# An antibody Fv against a Sulfurospirillum thiamine-binding domain protein

The target was a thiamine-binding protein domain-containing protein from Sulfurospirillum, possibly just one domain of it. Nothing here was made or assayed: all structures and effects on binding are predictions.

Target: MSVLMEFSMFPLEGEGSISADVARIVEMVHKSGYSYKLTPMSTVVETPTMSEALKLVEEAYALLEACGRVYACLKFDIRANREDGMHQKIESVQNKLDCLITI

Starting Fv: VH: QVQLVQSGAEVKKPGSSVKVSCKASGYSFSSFSIHWVRQAPGQGLEWIGYIAVRSGNTEYNQKFKDKATITADESTNTAYMELSSLRSEDTAVYYCARGLLKFDYWGQGTLVTVSS VL: DIQMTQSPSTLSASVGDRVTITCSASSSVYDVHWYQQKPGKAPKLLIYTTSTLQSGVPARFSGSGSGTEFTLTISSLQPDDFATYYCHQSFGSTDTFGQGTKVEVK

Here is the predicted structure of the unmutated complex.
């Protein structure tokens, strides 16, 4: 099972930098050991189970729990019998193109 | 009921090694990292390093990089820390703790005593 | 490495006292976590992400701060609160703890 999650989470109220809040969340994801990639808009993480993906979401919210209002976007692509969906999806698109794409 | 149960106290001679175990239960072992923290007699807490269980990735405090080796076995839900080339100043209680950034559950500690 | 310096090192107090423990970082950190440790026991998480109480921790504990200065406050000290307290920062390549603050009976 491969759960490819794209998520972003940030406060809509309170003090501080949104970049600092994102940095907190990315550090948490880094220390989890799951395969991940930071993009300009979001963080993409791959976990073996939905439960593990949702646990990362819970830990991200714990970092922002003192904020009055938090906004989050979560997208999932869930597929049985997939390994390394992080790169396979990009590779599949590249294989259908005759130019080298930026990744 | 998250629980971390560590192996028993060890008495070792200088120059030898020791391997401390930390068996986890009550949660998905692979979902968290296991951190190791030591406390020398009468002293404070000192972070050694961690393992991200799912990936096997490790990071170490530079002070312990050549002293400690952290591993995990997902099949037994057990993390290990091996200390090599033991010296008397390695005498301490060694804790394992679960967490990513905060350490919400701790093992009971393992006393390692190094004496000639 | 970011050094965490606690003050005071030892604090004598009576039941009912308001107790404040300070943790100073050598450079800015995002948050600190606070632990309580009693003799012969493992540390216990009290507060994470500077100000959020861990489940089951009494409301008399509170945390605040930002940047380089953080505090743990016990609003009305209880007999169960005589212990050693540690702050902890967990960002970057090396986690670091303060030296500890022992709260003891006056």
């Amino acid at each position: 099972m491969s759960v490819l999650m794209e998520f972003s989470m940030f406060p809509l109220e309170g003090e501080g930098s949104i970049s600092a809040d994102v940095a907190r969340i990315v550090e948490m994801v880094h220390k989890s050991g799951y395969s991940y990639k930071l993009t300009p808009m979001s963080t993409v993480v791959e976990t073996p189970t939905m439960s593990e993906a949702l646990k990362l979401v819970e830990e991200a919210y714990a970092l922002l729990e003192a904020c009055g209002r938090v906004y989050a976007c979560l997208k999932f692509d869930i597929r049985a019998n997939r390994e390394d969906g992080m790169h396979q999806k990009i590779e599949s698109v590249q294989n259908k193109l005759d130019c080298l794409i930026t990744i | 009921q998250v629980q971390l149960v560590q192996s028993g106290a060890e008495v070792k001679k200088p120059g030898s090694s020791v391997k401390v175990s930390c068996k986890a239960s009550g949660y998905s072992f692979s979902s968290f990292s296991i951190h190791w923290v030591r406390q020398a007699p009468g002293q404070g807490l000192e972070w050694i390093g961690y393992i991200a269980v799912r990936s096997g990735n490790t990071e170490y405090n530079q002070k312990f990089k050549d002293k400690a080796t952290i591993t995990a076995d997902e099949s037994t839900n057990t993390a290990y820390m091996e200390l090599s080339s033991l010296r008397s100043e390695d005498t301490a209680v060694y804790y394992c703790a679960r967490g990513l950034l905060k350490f919400d559950y701790w093992g009971q500690g393992t006393l390692v005593t190094v004496s000639s | 490495d970011i050094q965490m310096t606690q003050s005071p090192s030892t604090l004598s107090a009576s039941v009912g006292d308001r107790v404040t423990i300070t943790c100073s970082a050598s450079s800015s950190v995002y948050d600190v976590h606070w632990y309580q440790q009693k003799p012969g026991k493992a540390p216990k998480l009290l507060i994470y992400t500077t100000s959020t109480l861990q489940s089951g921790v009494p409301a008399r504990f509170s945390g605040s701060g930002s940047g380089t200065e953080f505090t743990l406050t016990i609003s009305s000290l209880q007999p169960d609160d005589f212990a050693t307290y540690y702050c902890h920062q967990s960002f970057g390549s090396t986690d670091t703890f303060g030296q500890g603050t022992k709260v003891e009976v006056k």

Heavy-chain residues carry H:, light-chain residues L:, and target residues no prefix. Numbering is sequential along each chain.

The Fv started across two target helices, one bearing Arg24 and Lys31, the other Glu59 and Leu63. CDR-H3 touched both, CDR-H2 reached the loops at Gly33 and Pro48, and the light chain lay against Arg24 and Glu65.

## The two helices and their flanking loops

With phenylalanine in place of H:Leu100 and leucine in place of L:Phe91, predicted affinity held level. The new ring kept the packing on Met28, Ser32 and Glu59 and added Leu56, while L:Leu91 only grazed the target. Neither edit was kept.

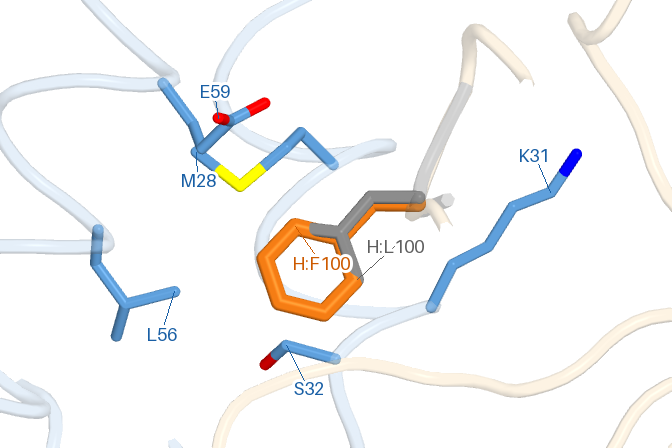
Phenylalanine in place of H:Leu100 near Met28, Leu56 and Glu59, with the old side chain gray, the new one orange and target residues blue. Only one of the repeated predictions is pictured each time, with dashes for its possible hydrogen bonds; the text goes by what most predictions agree on, which may be fewer bonds.

Tyrosine in place of H:Phe32, with glycine in place of H:Ser55, also ranked alongside the start. The tyrosine added a hydrogen bond to Glu59, but glycine gave up serine's bond to the Gly33 backbone.

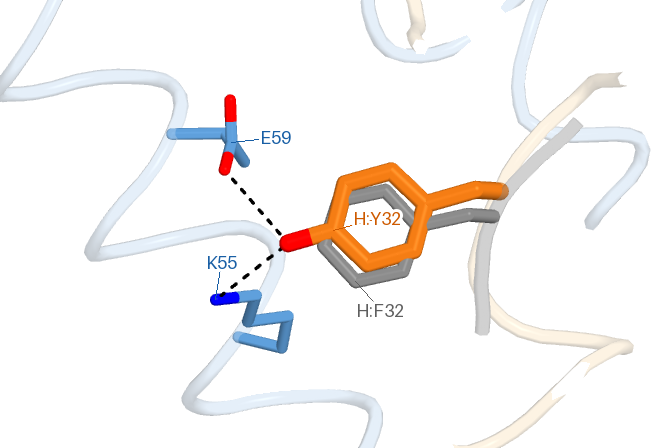
Tyrosine in place of H:Phe32, with Lys55 and Glu59.

Glutamine in place of H:Ser33, plus phenylalanine in place of L:Tyr48, came out far behind in the prediction, with no reliable binding mode. The serine had hydrogen-bonded to the Lys31 backbone and the framework tyrosine to Glu65. Disturbing either could have been responsible.

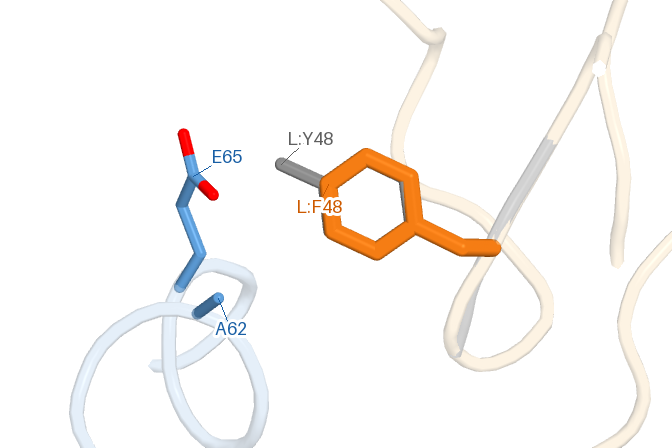
Phenylalanine in place of L:Tyr48, laid onto the earlier design's pose, by Ala62 and Glu65.

Threonine in place of L:Gly92 left predicted affinity about the same. This CDR-L3 residue's backbone hydrogen bond moved from Glu27 to Lys31, and H:Ser30 lost its bond to Tyr34.

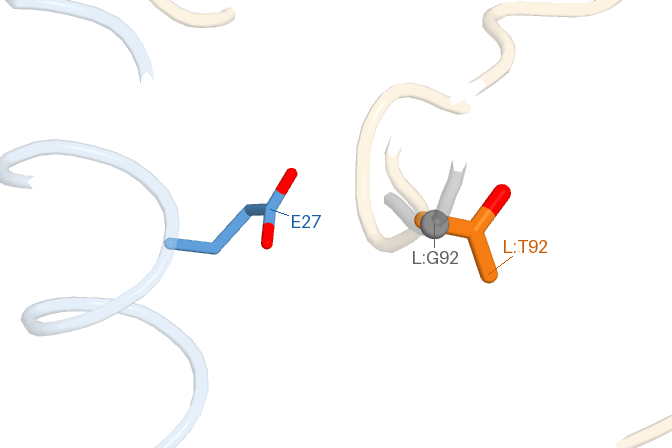
Threonine in place of L:Gly92, beside Glu27.

The next mutant had leucine in place of H:Arg54, isoleucine in place of L:Tyr48 and lysine in place of L:Thr52. It ranked lower, and its placement was uncertain. Leucine could not replace arginine's salt bridge to Glu52, nor isoleucine the tyrosine's bond to Glu65, but no edit could be singled out.

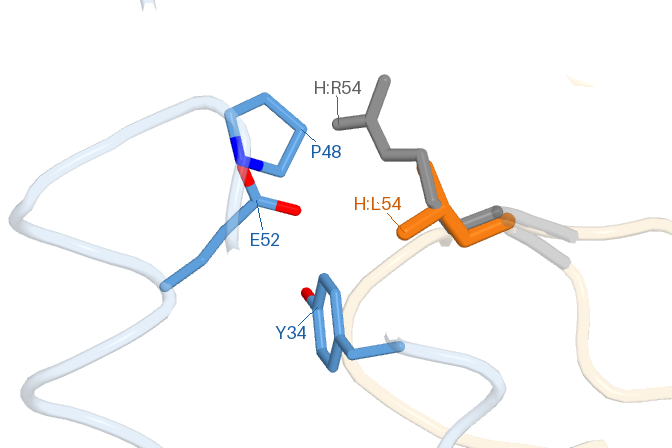
Leucine in place of H:Arg54, with Tyr34, Pro48 and Glu52.

## Around Lys31

Tyrosine in place of H:Phe32 together with aspartate in place of H:Ser33 was computed to be strongly unfavorable, and the complex could not be modelled reliably. The tyrosine had been tolerated earlier, so suspicion fell on aspartate, which normally cannot donate a hydrogen bond to a backbone carbonyl.

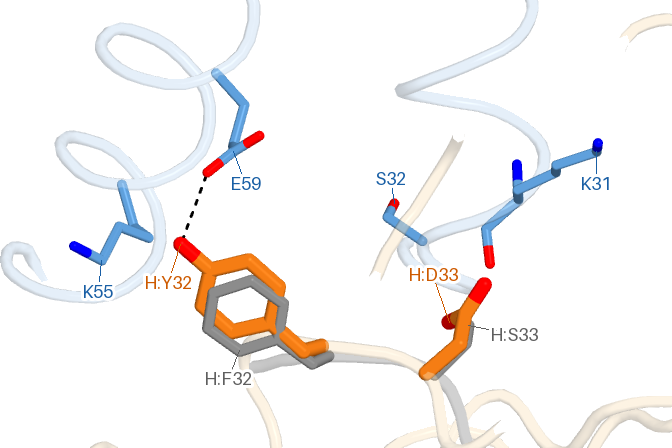
Tyrosine in place of H:Phe32 and aspartate in place of H:Ser33, near Lys31, Ser32, Lys55 and Glu59.

Glycine in place of L:Asp95 made little difference to predicted affinity. The salt bridge to Lys31 disappeared, while L:Phe91 gained packing on Ala23. That charge pair appeared dispensable.

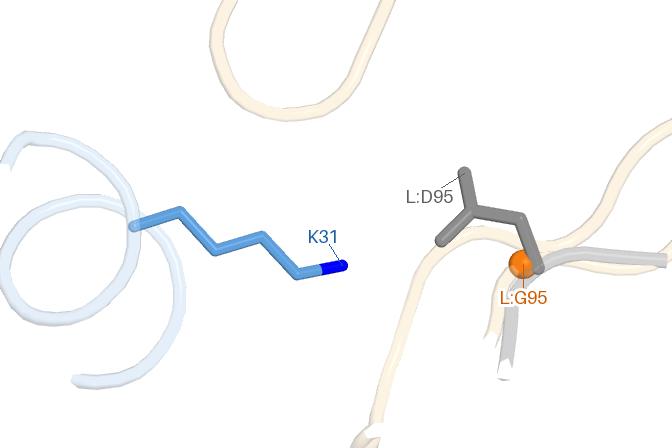
Glycine in place of L:Asp95, next to Lys31.

Predicted affinity fell with valine in place of H:Ser33 as the sole edit, and no trustworthy pose emerged. Valine is branched and lacks the hydroxyl that had bonded to the Lys31 backbone. Taken with glutamine and aspartate, this suggested a tight site suited to a small hydrogen-bond donor.

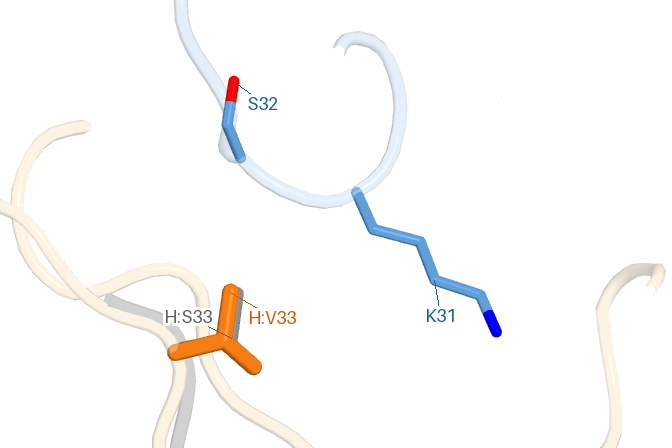
Valine in place of H:Ser33, by Lys31 and Ser32.

Glutamine in place of L:Ser90 ranked lower, also without a dependable pose. Serine had bonded to Lys31 through its own backbone, which glutamine could in principle do too, so the longer side chain may have lacked room.

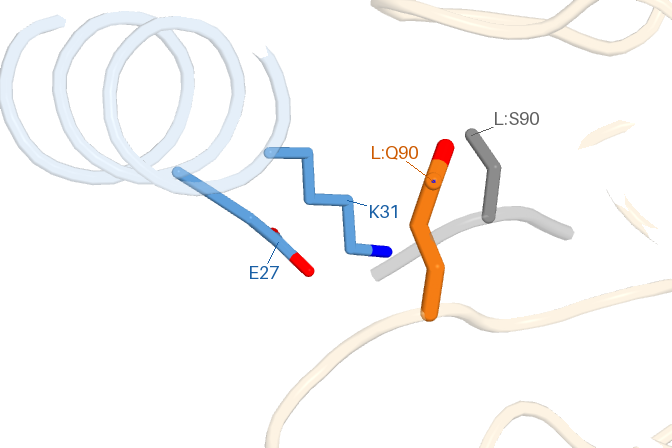
Glutamine in place of L:Ser90, near Glu27 and Lys31.

## Arg24 and the edges of the site

Threonine in place of H:Ser55 and methionine in place of L:Tyr30 left the ranking essentially unchanged. Threonine preserved the Gly33 contacts. Methionine still lay against Ala20 and Arg24, though without the Ala23 contact or the backbone bond to Arg24. The start remained the best design so far.

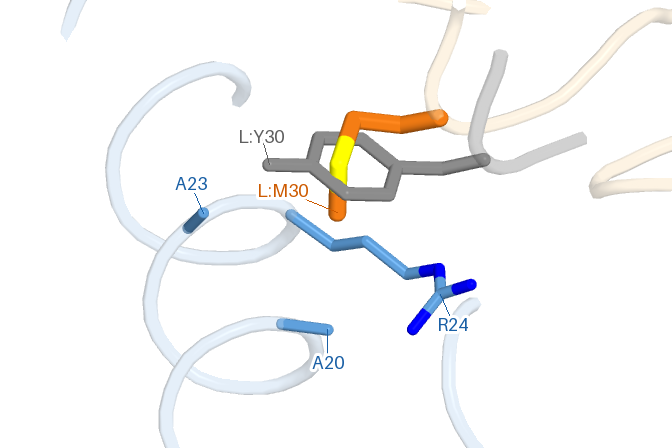
Methionine in place of L:Tyr30, with Ala20, Ala23 and Arg24.

With serine in place of L:Phe91, predicted affinity rose. Neither side chain made much contact itself, but the neighbors changed. L:Ser90 now hydrogen-bonded to Arg24 through both backbone and side chain, and H:Leu101 packed against that arginine, while L:Gly92 lost its bond to Glu27. Removing bulk probably let Arg24 settle in, which the larger leucine may not have allowed. This became the best design so far.

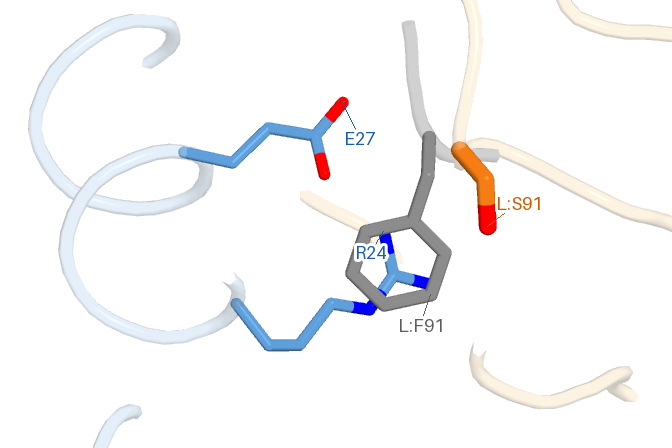
Serine in place of L:Phe91, near Arg24 and Glu27.

Asparagine in place of H:Ser55, with valine in place of L:Thr52, came out ahead in the prediction. Asparagine kept the Gly33 backbone bond, and the more hydrophobic valine extended its packing from Glu65 to Ala66. H:Arg54 also gained contact with Gly33, and L:Thr49 a hydrogen bond to the Ala62 backbone. The credit could not be divided, and both edits were carried forward.

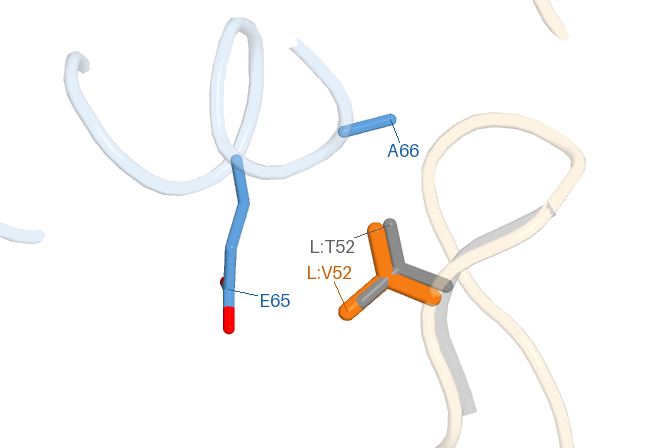
Valine in place of L:Thr52, against Glu65 and Ala66.

Tyrosine in place of H:Phe32, now tried alone, ranked level with the best design so far and was not kept. It traded packing on Glu59 for a hydrogen bond, and H:Ser31 gained a bond to Tyr34. Such exposed bonds may barely repay the water they displace.

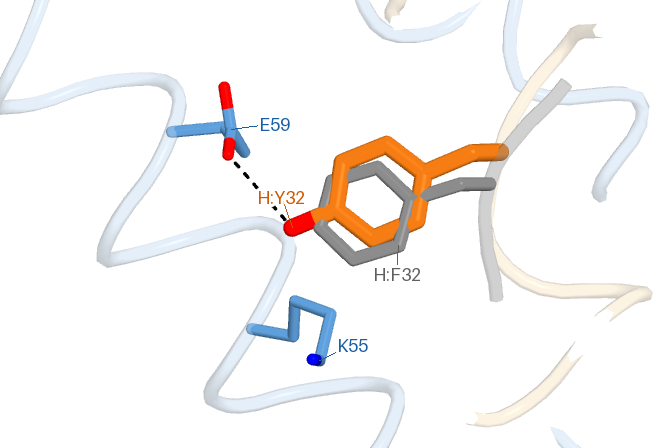
Tyrosine in place of H:Phe32, facing Lys55 and Glu59.

## The acidic residues Asp21 and Glu27

Predicted affinity decreased with tryptophan in place of L:Tyr30. By this stage the tyrosine packed on Ala20, Asp21 and Arg24 and hydrogen-bonded to Asp21. Tryptophan rested on Ala23 and Arg24 instead, and both L:Ser90 and H:Leu101 lost their Arg24 contacts. The larger ring apparently upset the arrangement around the arginine.

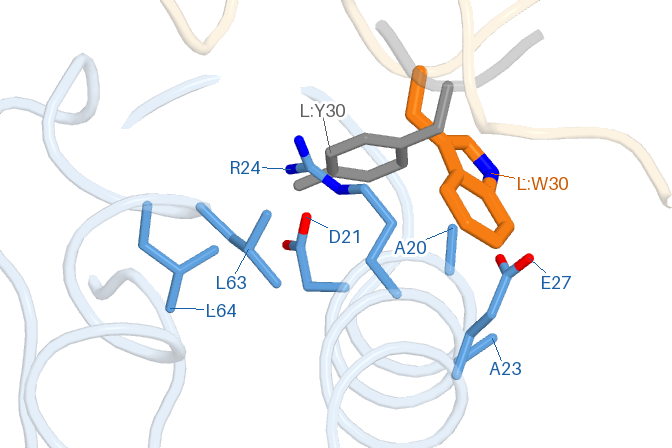
Tryptophan in place of L:Tyr30, near Ala20, Asp21, Ala23 and Arg24.

Glutamate in place of H:Leu101, isoleucine in place of L:Thr49 and glutamate in place of L:Ser91 were together computed to be unfavorable. H:Glu101 formed a salt bridge with Lys31, but sat close to the like-charged Glu27 and lost leucine's packing on Arg24 and Met28. Isoleucine dropped the Ala62 bond, and L:Glu91 only brushed Glu27. The H:Lys102 bridge to Glu59 and the L:Tyr30 contacts with Asp21 also went. Repulsion was one plausible cause among several.

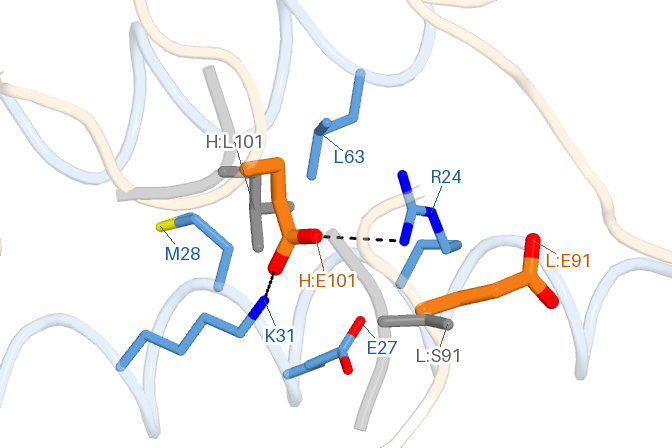
Glutamate in place of both H:Leu101 and L:Ser91, around Arg24, Glu27, Met28, Lys31 and Leu63.

Lysine in place of L:Tyr30 hardly moved predicted affinity. It covered the same residues and replaced the Asp21 hydrogen bond with a salt bridge. As with methionine, a flexible chain seemed an adequate substitute, but tyrosine stayed.

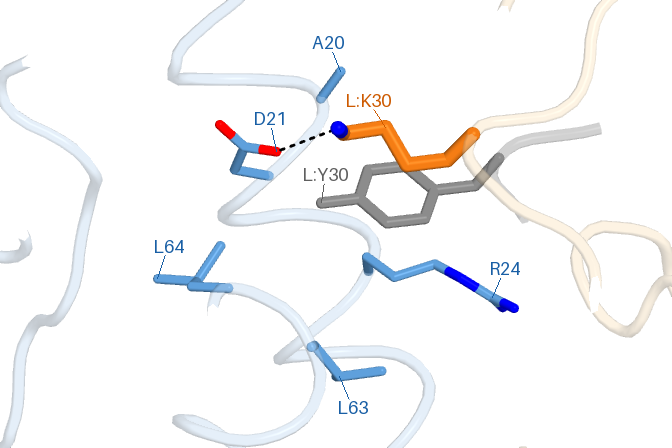
Lysine in place of L:Tyr30, with Ala20, Asp21 and Arg24.

## The patch between Tyr34 and Glu59

Phenylalanine in place of H:Ser31, proline in place of H:Val53 and phenylalanine in place of H:Leu100 increased predicted affinity. Serine had only skimmed Tyr34 and Glu52, whereas H:Phe31 packed on both and on Lys55, Leu56 and Glu59. H:Phe100 added Lys31 to its contacts, and proline made no lasting contact. H:Lys102 lost its bridge to Glu59. H:Phe31 looked the likeliest contributor, though it was not tried alone. All three edits entered the best design so far.

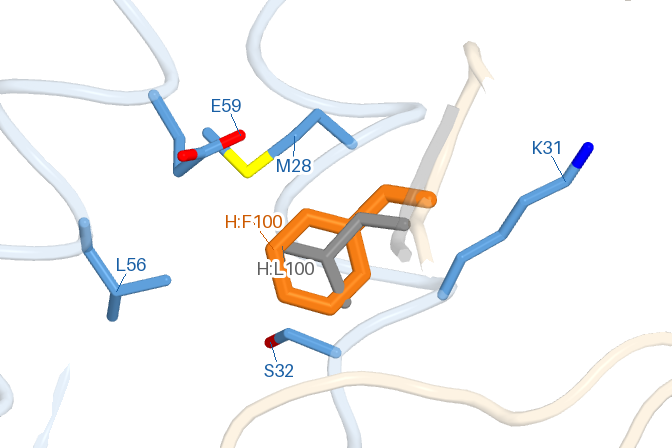
Phenylalanine in place of H:Leu100, among Met28, Lys31, Ser32, Leu56 and Glu59.

Valine in place of H:Phe31 came out behind in the prediction. It reached Glu52 and Lys55 but not Tyr34, Leu56 or Glu59. The H:Lys102 bridge returned and H:Phe100 touched Leu56, yet these did not compensate, suggesting that the ring's broad coverage mattered more.

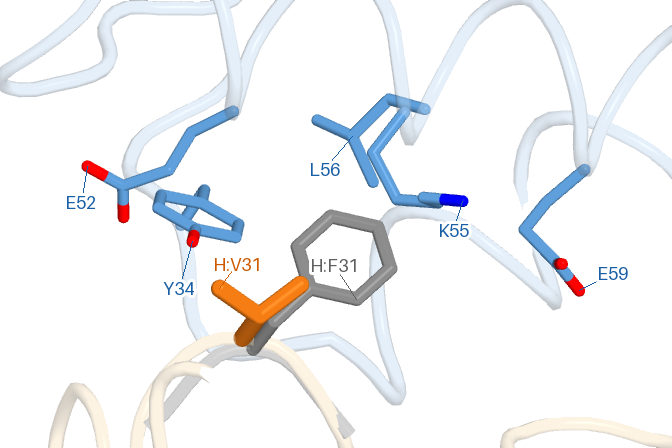
Valine in place of H:Phe31, with Tyr34, Glu52, Lys55, Leu56 and Glu59.

## The whole interface

The best design overall carried H:Phe31, H:Pro53, H:Asn55, H:Phe100, L:Val52 and L:Ser91. It ranked far higher than the start, with a confidently predicted interface.

Final Fv: VH: QVQLVQSGAEVKKPGSSVKVSCKASGYSFSFFSIHWVRQAPGQGLEWIGYIAPRNGNTEYNQKFKDKATITADESTNTAYMELSSLRSEDTAVYYCARGFLKFDYWGQGTLVTVSS VL: DIQMTQSPSTLSASVGDRVTITCSASSSVYDVHWYQQKPGKAPKLLIYTTSVLQSGVPARFSGSGSGTEFTLTISSLQPDDFATYYCHQSSGSTDTFGQGTKVEVK

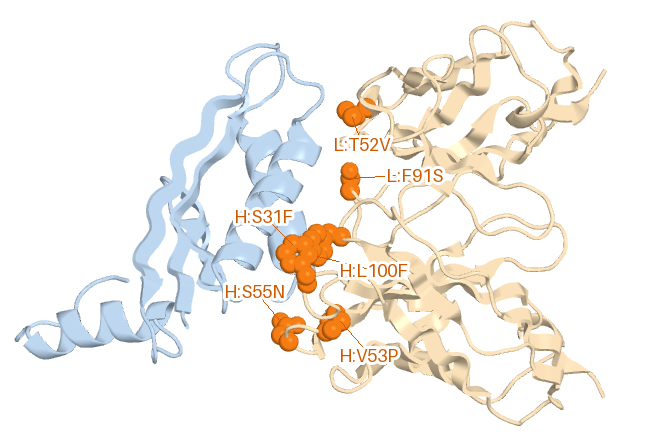
The final complex, with the target pale blue, the binder pale orange and side chains that differ from the start as orange spheres.

The predictions favor a hydrophobic center, with H:Phe100 and H:Leu101 over Met28, and a broad ring at H:31 spanning Tyr34 and Leu56. They favor small serines at H:33 for the Lys31 backbone, and at L:90 and L:91 beside Arg24. At L:30, tyrosine or a flexible chain served about equally. H:Arg54 against Glu52 and L:Tyr48 against Glu65 seem worth retaining, as does the pairing of H:Asn55 and L:Val52, though these were changed only in combinations.

The predictions argue against larger residues at H:33 or L:90, tryptophan at L:30, valine at H:31 and, less certainly, acidic side chains near Glu27. Salt bridges from L:Asp95 and H:Lys102 appeared expendable, and adding polar bonds did not by itself ensure higher predicted affinity.